The target is a HEPN domain-containing protein.

Target sequence: MKKNREEALRWLDQAEYDLESAKRNYENEIYAYACFMCEQSAQKTLKAYLYFKGERYIWEHSIQKLVEKCKNYDEEITKFLTTGAILDKYYLTTRYPDAIAPPAVPYQSFTRKEAEEAIHLTSELFLFVKNKIIV

Starting minibinder: GMSEEERQKQIAIFTSMYNILISEAEADIKQVEKILAKLGSSGDPELIKEYQEVMKELEADKAKLEALKAAL

Structure prediction before any mutation:
């Protein structure tokens, strides 16, 4: 119980760092990195929750699938399934840039609106999980 | 369109993103190696097969990320 909480807090600290990095990059108009760091933050946030519940060796990278896994412990988290689908796009776009027609490069497809949404959704998820662990 | 200075900035950004993903794949590979070593003398055959498939996927993902990074 205390060991699980300590592990979860370490992952939450990493998730918070990534979210703050996303916000800094957004303010500097580096929207590709902002979206990427939101995906990283959300992934670590959900892993923190699962470690808090005693899970180990979490290989899943999909935010939507991680939310499905968390659902087994807390049905309220299912409100973030759409968040997961949105943020998963940024993992796939980074790994599969072929979706962007030449001569454009992946970083030209990210908009201010996308980064703003990613930060908002990730912040909501982070606060939700933080409140479950720190209460 | 893009200036050389801006192009180098974007290369640096994507290099950083690919490095993070490669490092994560390397960490996962190391973890799966430890699990397979632990299972190898008394392990469930279905579980060994499952982790061997995970290893194949991780190695392929790492190779793809390295190729994407090299193409920058």
């Amino acid at each position: 119980m205390k060991k699980n909480r300590e592990e979860a807090l370490r992952w939450l600290d990493q998730a918070e760092y990534d979210l703050e990095s996303a916000k800094r990059n957004y303010e500097n108009e580096i929207y590709a990195y902002a979206c990427f760091m939101c995906e990283q933050s959300a992934q670590k946030t959900l892993k923190a929750y699962l470690y808090f519940k005693g899970e180990r060796y979490i290989w899943e990278h999909s935010i939507q699938k991680l939310v499905e896994k968390c659902k087994n412990y807390d049905e309220e988290i299912t409100k973030f399934l759409t968040t997961g689908a949105i943020l998963d796009k940024y993992y796939l776009t980074t790994r599969y840039p072929d979706a962007i027609a030449p001569p454009a490069v992946p970083y030209q497809s990210f908009t201010r609106k996308e980064a703003e949404e990613a930060i908002h959704l990730t912040s909501e998820l982070f606060l939700f999980v933080k409140n479950k662990i720190i209460v | 369109g893009m200036s050389e200075e801006e192009r180098q900035k974007q290369i640096a950004i994507f290099t950083s993103m690919y490095n993070i993903l490669i490092s994560e794949a390397e960490a996962d590979i190391k973890q799966v190696e430890k699990i397979l070593a632990k299972l190898g003398s008394s392990g469930d055959p279905e579980l060994i097969k499952e982790y061997q498939e995970v290893m194949k996927e991780l190695e392929a993902d790492k190779a793809k990320l390295e190729a994407l990074k090299a193409a920058l």

Every structure and every effect on binding described here was computed, not measured.

## Candidate 1

Ile20Asp and Gln31Leu changed the binder's first helix, and Leu65Tyr its second. The starting design had no reliable placement on the target, so the old residues had no assignable partners. With these changes, the predicted interaction weakened. Placement remained uncertain, leaving no contacts to explain why, and the start remained the current lead.

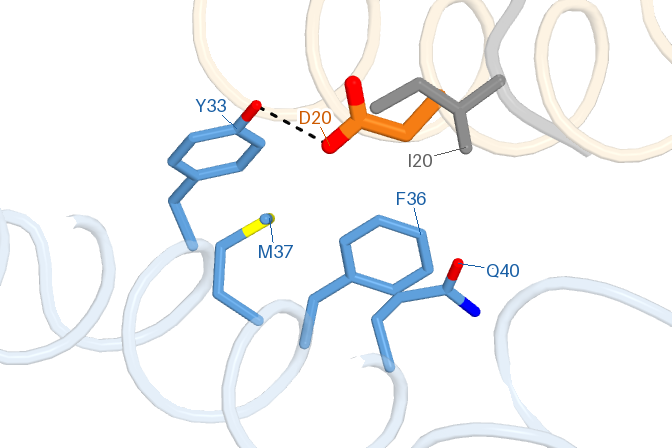
Ile20Asp near target Tyr33, Phe36 and Gln40, with the old side chain gray, the new one orange and target residues blue. Here and below, any dashes link polar atoms that lie close in one sampled model; the text follows the consensus of the predictions, so the two can differ.

## Candidate 2

Gln31Arg in the first helix came with Asp61Pro and Leu65Gln in the second. Predicted binding trailed that of the current lead, again without a trustworthy pose. Proline breaks helical hydrogen bonding and may have contributed, but it was not tested alone.

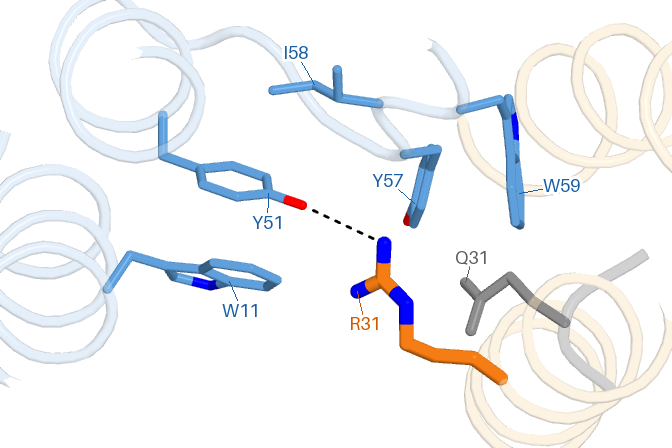
Gln31Arg near target Tyr57, Ile58 and Trp59.

## Candidate 3

Met17Trp, Asp28Gln and Gln31Leu all fell in the first helix. The variant was expected to associate less readily than the current lead. The changes added bulk and removed a charge, but without a settled pose none could be singled out.

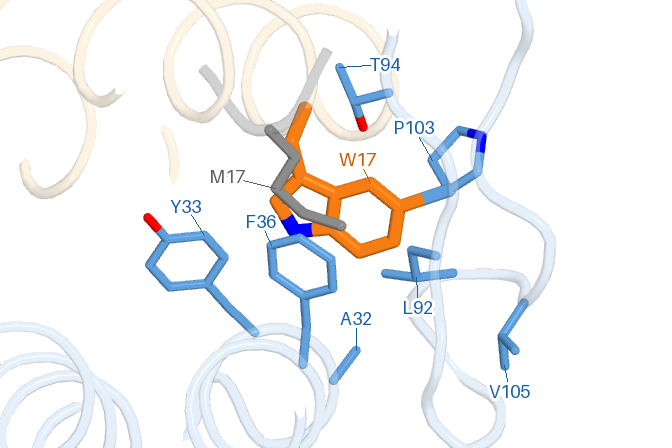
Met17Trp near target Tyr33, Phe36 and Leu92.

## Candidate 4

Ile13Tyr and Leu65Gln replaced one aliphatic side chain in each helix. In the prediction, this variant underperformed the current lead. Lost hydrophobic packing was conceivable, though no dependable contacts supported that reading.

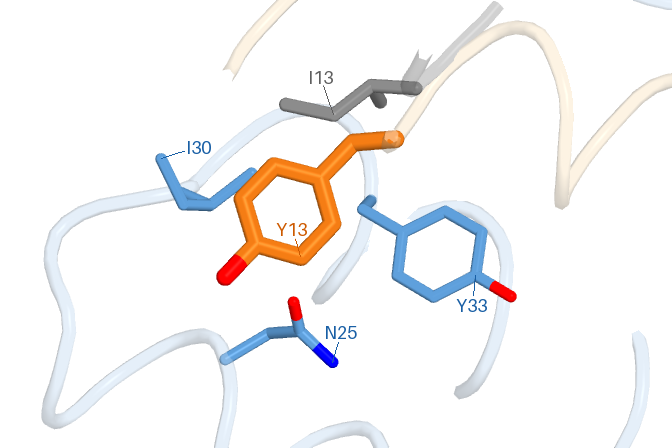
Ile13Tyr near target Asn25, Ile30 and Tyr33.

## Candidate 5

Glu24Thr and Asp28Val removed two negative charges from the first helix. Computed affinity was lower than the current lead's. Docking stayed ambiguous, so the cost could have come from the lost charges or from two beta-branched residues, which suit helices poorly.

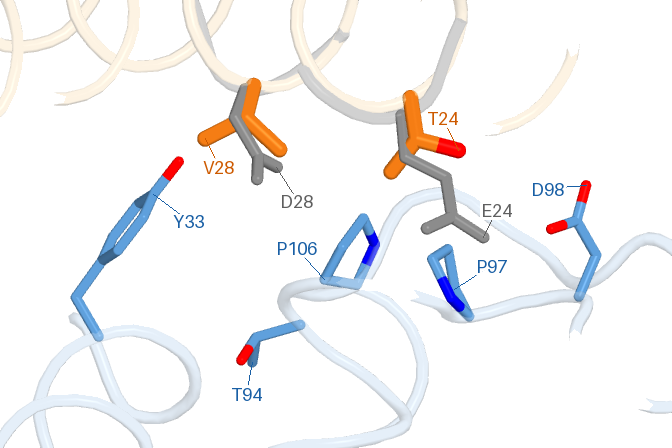
Asp28Val and Glu24Thr, with the old binder laid onto the new pose, near target Tyr33, Thr94 and Pro97.

## Candidate 6

Ile20Val shortened a first-helix side chain by one carbon. The change was predicted to be roughly neutral for binding, as might suit so conservative a swap. The pose was still unresolved, and the change was not kept.

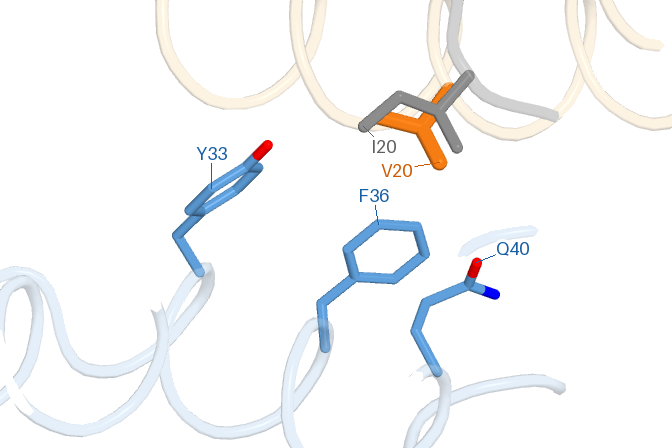
Ile20Val near target Tyr33, Phe36 and Gln40.

## Candidate 7

Ile13Lys and Leu21Asp in the first helix, with Leu68Asp in the second, turned three hydrophobic residues into charged ones. Together they undermined the modelled interaction. No convincing pose emerged, but charges are costly to bury, whether against the target or between the binder's helices.

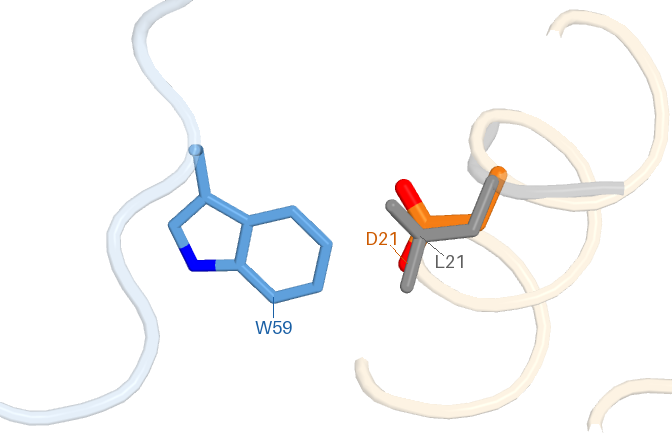
Leu21Asp, with the old binder laid onto the new pose, near target Trp59.

## Candidate 8

Leu21Ile in the first helix accompanied Asp61Asn and Lys64Gln in the second. Predicted binding resembled that of the current lead, and placement was still doubtful. These swaps roughly preserved size and net charge, perhaps explaining the indifference. None was kept.

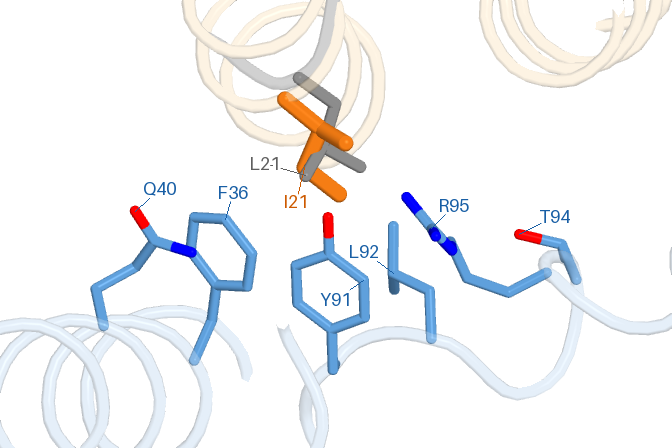
Leu21Ile near target Phe36, Tyr91 and Leu92.

## Candidate 9

Ile35Val changed the first helix, and Asp61Leu and Leu65His the second, all at positions without established partners. This variant was predicted to associate more readily and became the current lead.

A credible pose now appeared. Binder His65 hydrogen-bonded to target Tyr91 and packed against it and Thr93. Binder Val35 rested on target Tyr57, while Leu61 only grazed target His61 and Tyr91. Histidine offers both a flat ring and polar nitrogens, a plausible match for tyrosine, but the gain belonged to the three changes together.

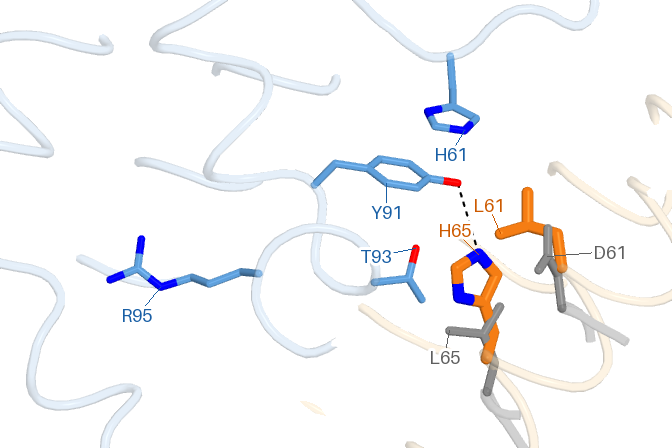
Leu65His and Asp61Leu near target His61, Tyr91 and Thr93.

## Candidate 10

Met17Asn replaced a first-helix methionine that packed against target Tyr33, Phe36 and Leu92. Modelled binding fell far short of the current lead's, and the defined pose disappeared. A short, polar amide probably could not fill this hydrophobic patch. The earlier tryptophan, though tested with other changes, gave no sign that sheer bulk would serve either.

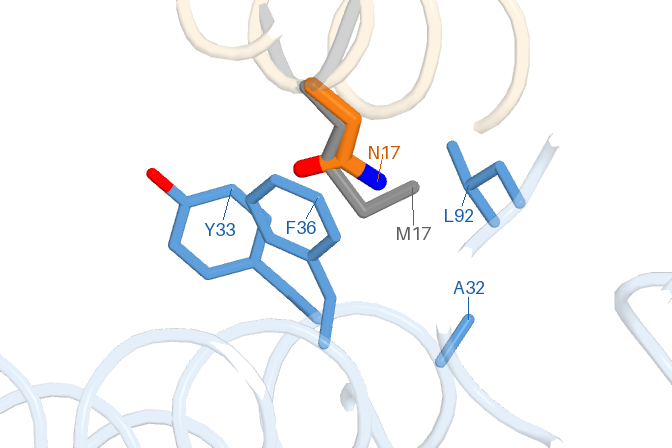
Met17Asn, with the variant laid onto the earlier design's pose, near target Tyr33, Phe36 and Leu92.

## Candidate 11

Asp28Phe and Val54Asp changed one residue in each helix, both of which lay against target Trp59. Expected affinity was lower than the current lead's, and placement became unreliable. Phenylalanine may have crowded the tryptophan, or the new aspartate may have spoiled a nonpolar contact; the pairing left this open.

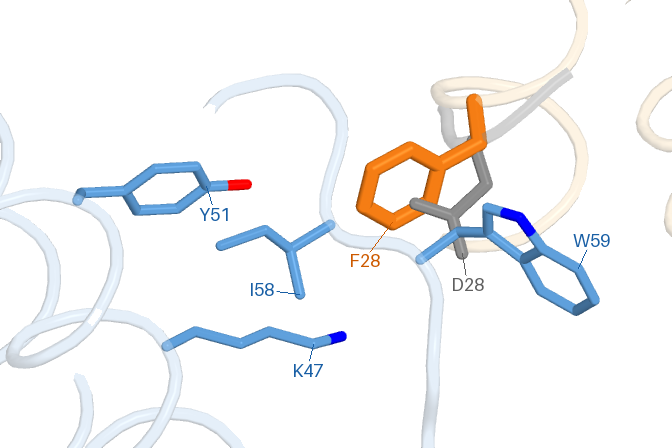
Asp28Phe near target Lys47, Ile58 and Trp59.

## Candidate 12

Glu24Pro replaced a first-helix glutamate that formed a salt bridge with target Lys44. The change severely hindered predicted binding, and no firm pose survived. It probably both removed the charge pair and distorted the helix. The earlier variant with threonine here had also lacked the charge and fared worse, though it carried a second change.

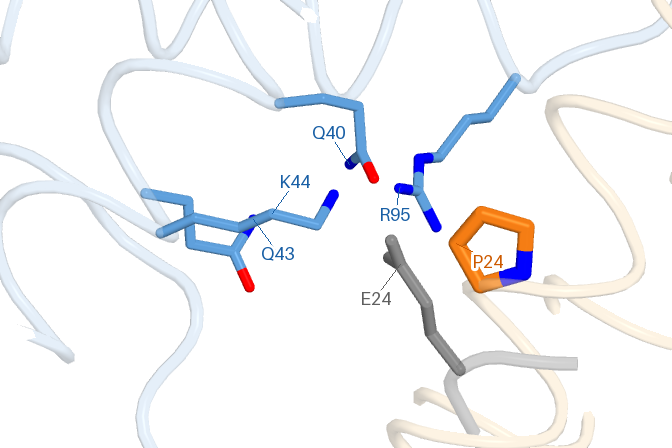
Glu24Pro near target Gln40, Lys44 and Arg95.

## Candidate 13

Phe14Ile changed a first-helix residue whose ring sat against target Ala32 and Leu92. Once it was made, the computed interaction weakened and the pose became uncertain. Hydrophobicity alone seemed insufficient, perhaps because branched isoleucine lacks the ring's reach and flat face.

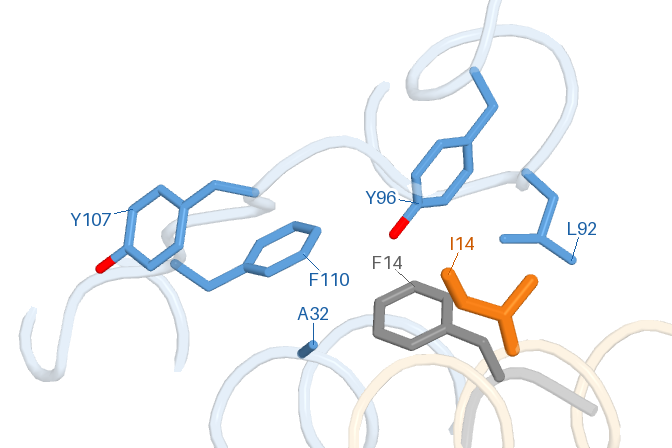
Phe14Ile near target Ala32, Leu92 and Tyr96.

## Candidate 14

Phe14Ala cut the same side chain, the partner of target Ala32 and Leu92, back to a methyl group. Predicted binding lagged far behind the current lead's, with no dependable pose. The order of phenylalanine, then isoleucine, then alanine suggested that this site rewards filling with a large nonpolar group.

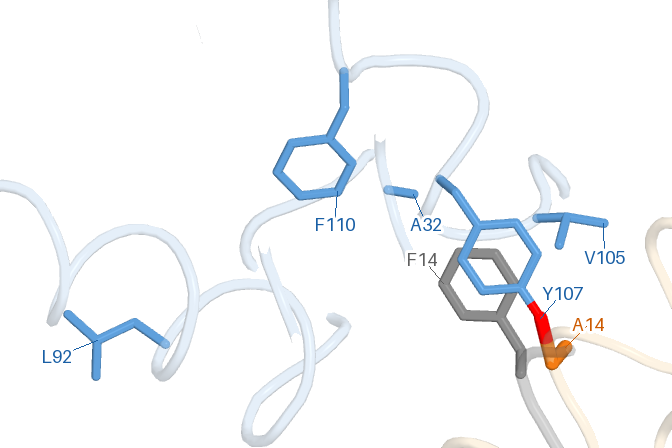
Phe14Ala near target Ala32, Leu92 and Phe110.

## Candidate 15

Lys38Glu reversed the charge of a first-helix residue with no consistent target contact. The variant was expected to associate more readily than the current lead and replaced it.

The glutamate found no stable partner either. Elsewhere, binder Ile11 gained packing on target Tyr107, and binder Leu68 lost its packing on target Ala99. These contacts did not clearly explain the gain; a longer-range electrostatic effect was one possibility.

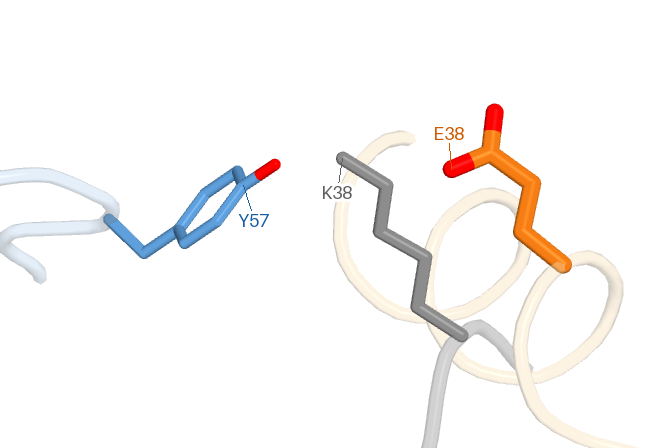
Lys38Glu near target Tyr57.

## Candidate 16

Leu58Lys replaced a second-helix leucine that only brushed target Trp59. Its modelled binding outperformed the current lead's, and the change was carried forward.

The lysine packed on Trp59 and hydrogen-bonded to its backbone, probably benefiting from a long aliphatic stem with a donor at the tip. Binder Gln31 also settled against Trp59. Meanwhile, binder Ile11 left target Tyr107, and binder Lys64 lost its packing and salt bridge with target Asp98, so those contacts appeared dispensable.

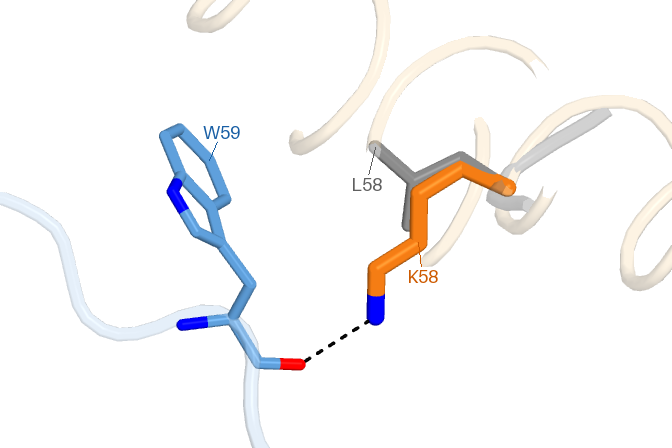
Leu58Lys beside target Trp59.

## Candidate 17

Tyr51His and Leu68Gly both changed the second helix, where the tyrosine had skimmed target Tyr57 and Trp59 and the leucine had skimmed target Tyr96. Predicted affinity was higher, making this the current lead.

Binder His51 packed on target Trp59, Gly68 made no lasting contact, and binder Phe14 gained packing on target Tyr96. The smaller ring may have fitted the tryptophan better, and removing the leucine may have made room around Tyr96, but neither change was isolated.

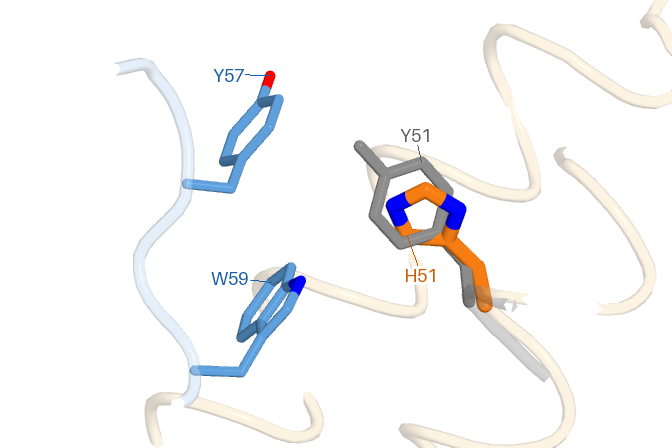
Tyr51His near target Tyr57 and Trp59.

## Candidate 18

Arg7His removed a first-helix arginine that hydrogen-bonded to target Tyr107, and Ala67Leu enlarged a second-helix alanine in marginal contact with target Ala99. The pair was predicted to leave binding about the same and was not kept.

The histidine made no regular contact, and the leucine still only grazed Ala99. Both positions seemed peripheral, unless their effects cancelled.

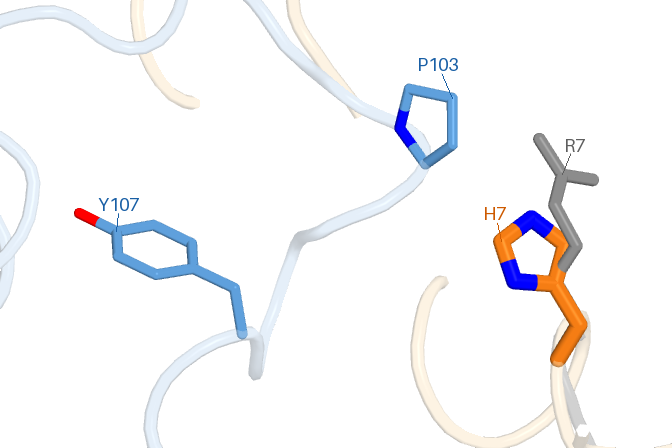
Arg7His near target Pro103 and Tyr107.

## What the target wants

The best design was candidate 17, which combined Ile35Val, Lys38Glu, Tyr51His, Leu58Lys, Asp61Leu, Leu65His and Leu68Gly. It had a well-defined modelled interface and far better predicted binding than the start.

Final sequence: GMSEEERQKQIAIFTSMYNILISEAEADIKQVEKVLAELGSSGDPELIKEHQEVMKEKEALKAKHEAGKAAL

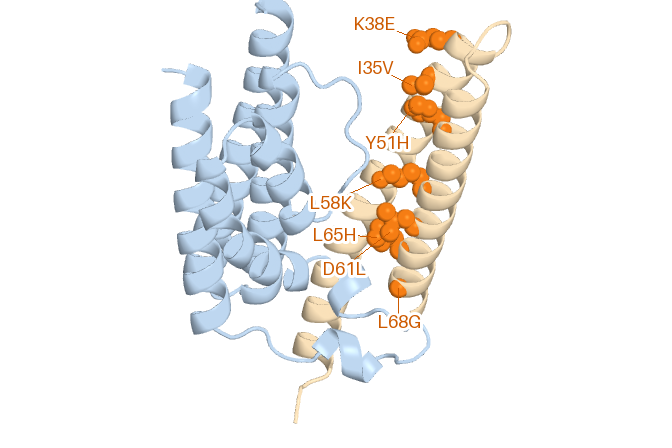
The final complex, with the target pale blue, the binder pale orange and side chains that differ from the start as orange spheres.

The predictions favored a hydrophobic first-helix face against target Ala32, Tyr33, Phe36 and Leu92. The clearest preferences were a large aromatic at binder position 14 and a long, flexible nonpolar residue such as methionine at 17, with Ile13, Tyr18, Ile20 and Leu21 completing the face. Beside it, binder Glu24 supplied an acidic partner for target Lys44 and a hydrogen bond to target Gln40.

Target Trp59 formed a second focus, surrounded by binder Asp28, Gln31, Val32, His51, Val54 and Lys58, with Val35 on nearby target Tyr57. The best-isolated gain there favored a long side chain at 58 that could both pack and donate a hydrogen bond. At target Tyr91 and Thr93, the polar ring of binder His65 played a similar double role, though its separate contribution was untested.

The predictions argued against shrinking position 14, putting a short polar residue at 17 or placing proline at 24. Less certainly, since these came in combinations, they disfavored charges in the hydrophobic face and bulk at 28 together with an acid at 54.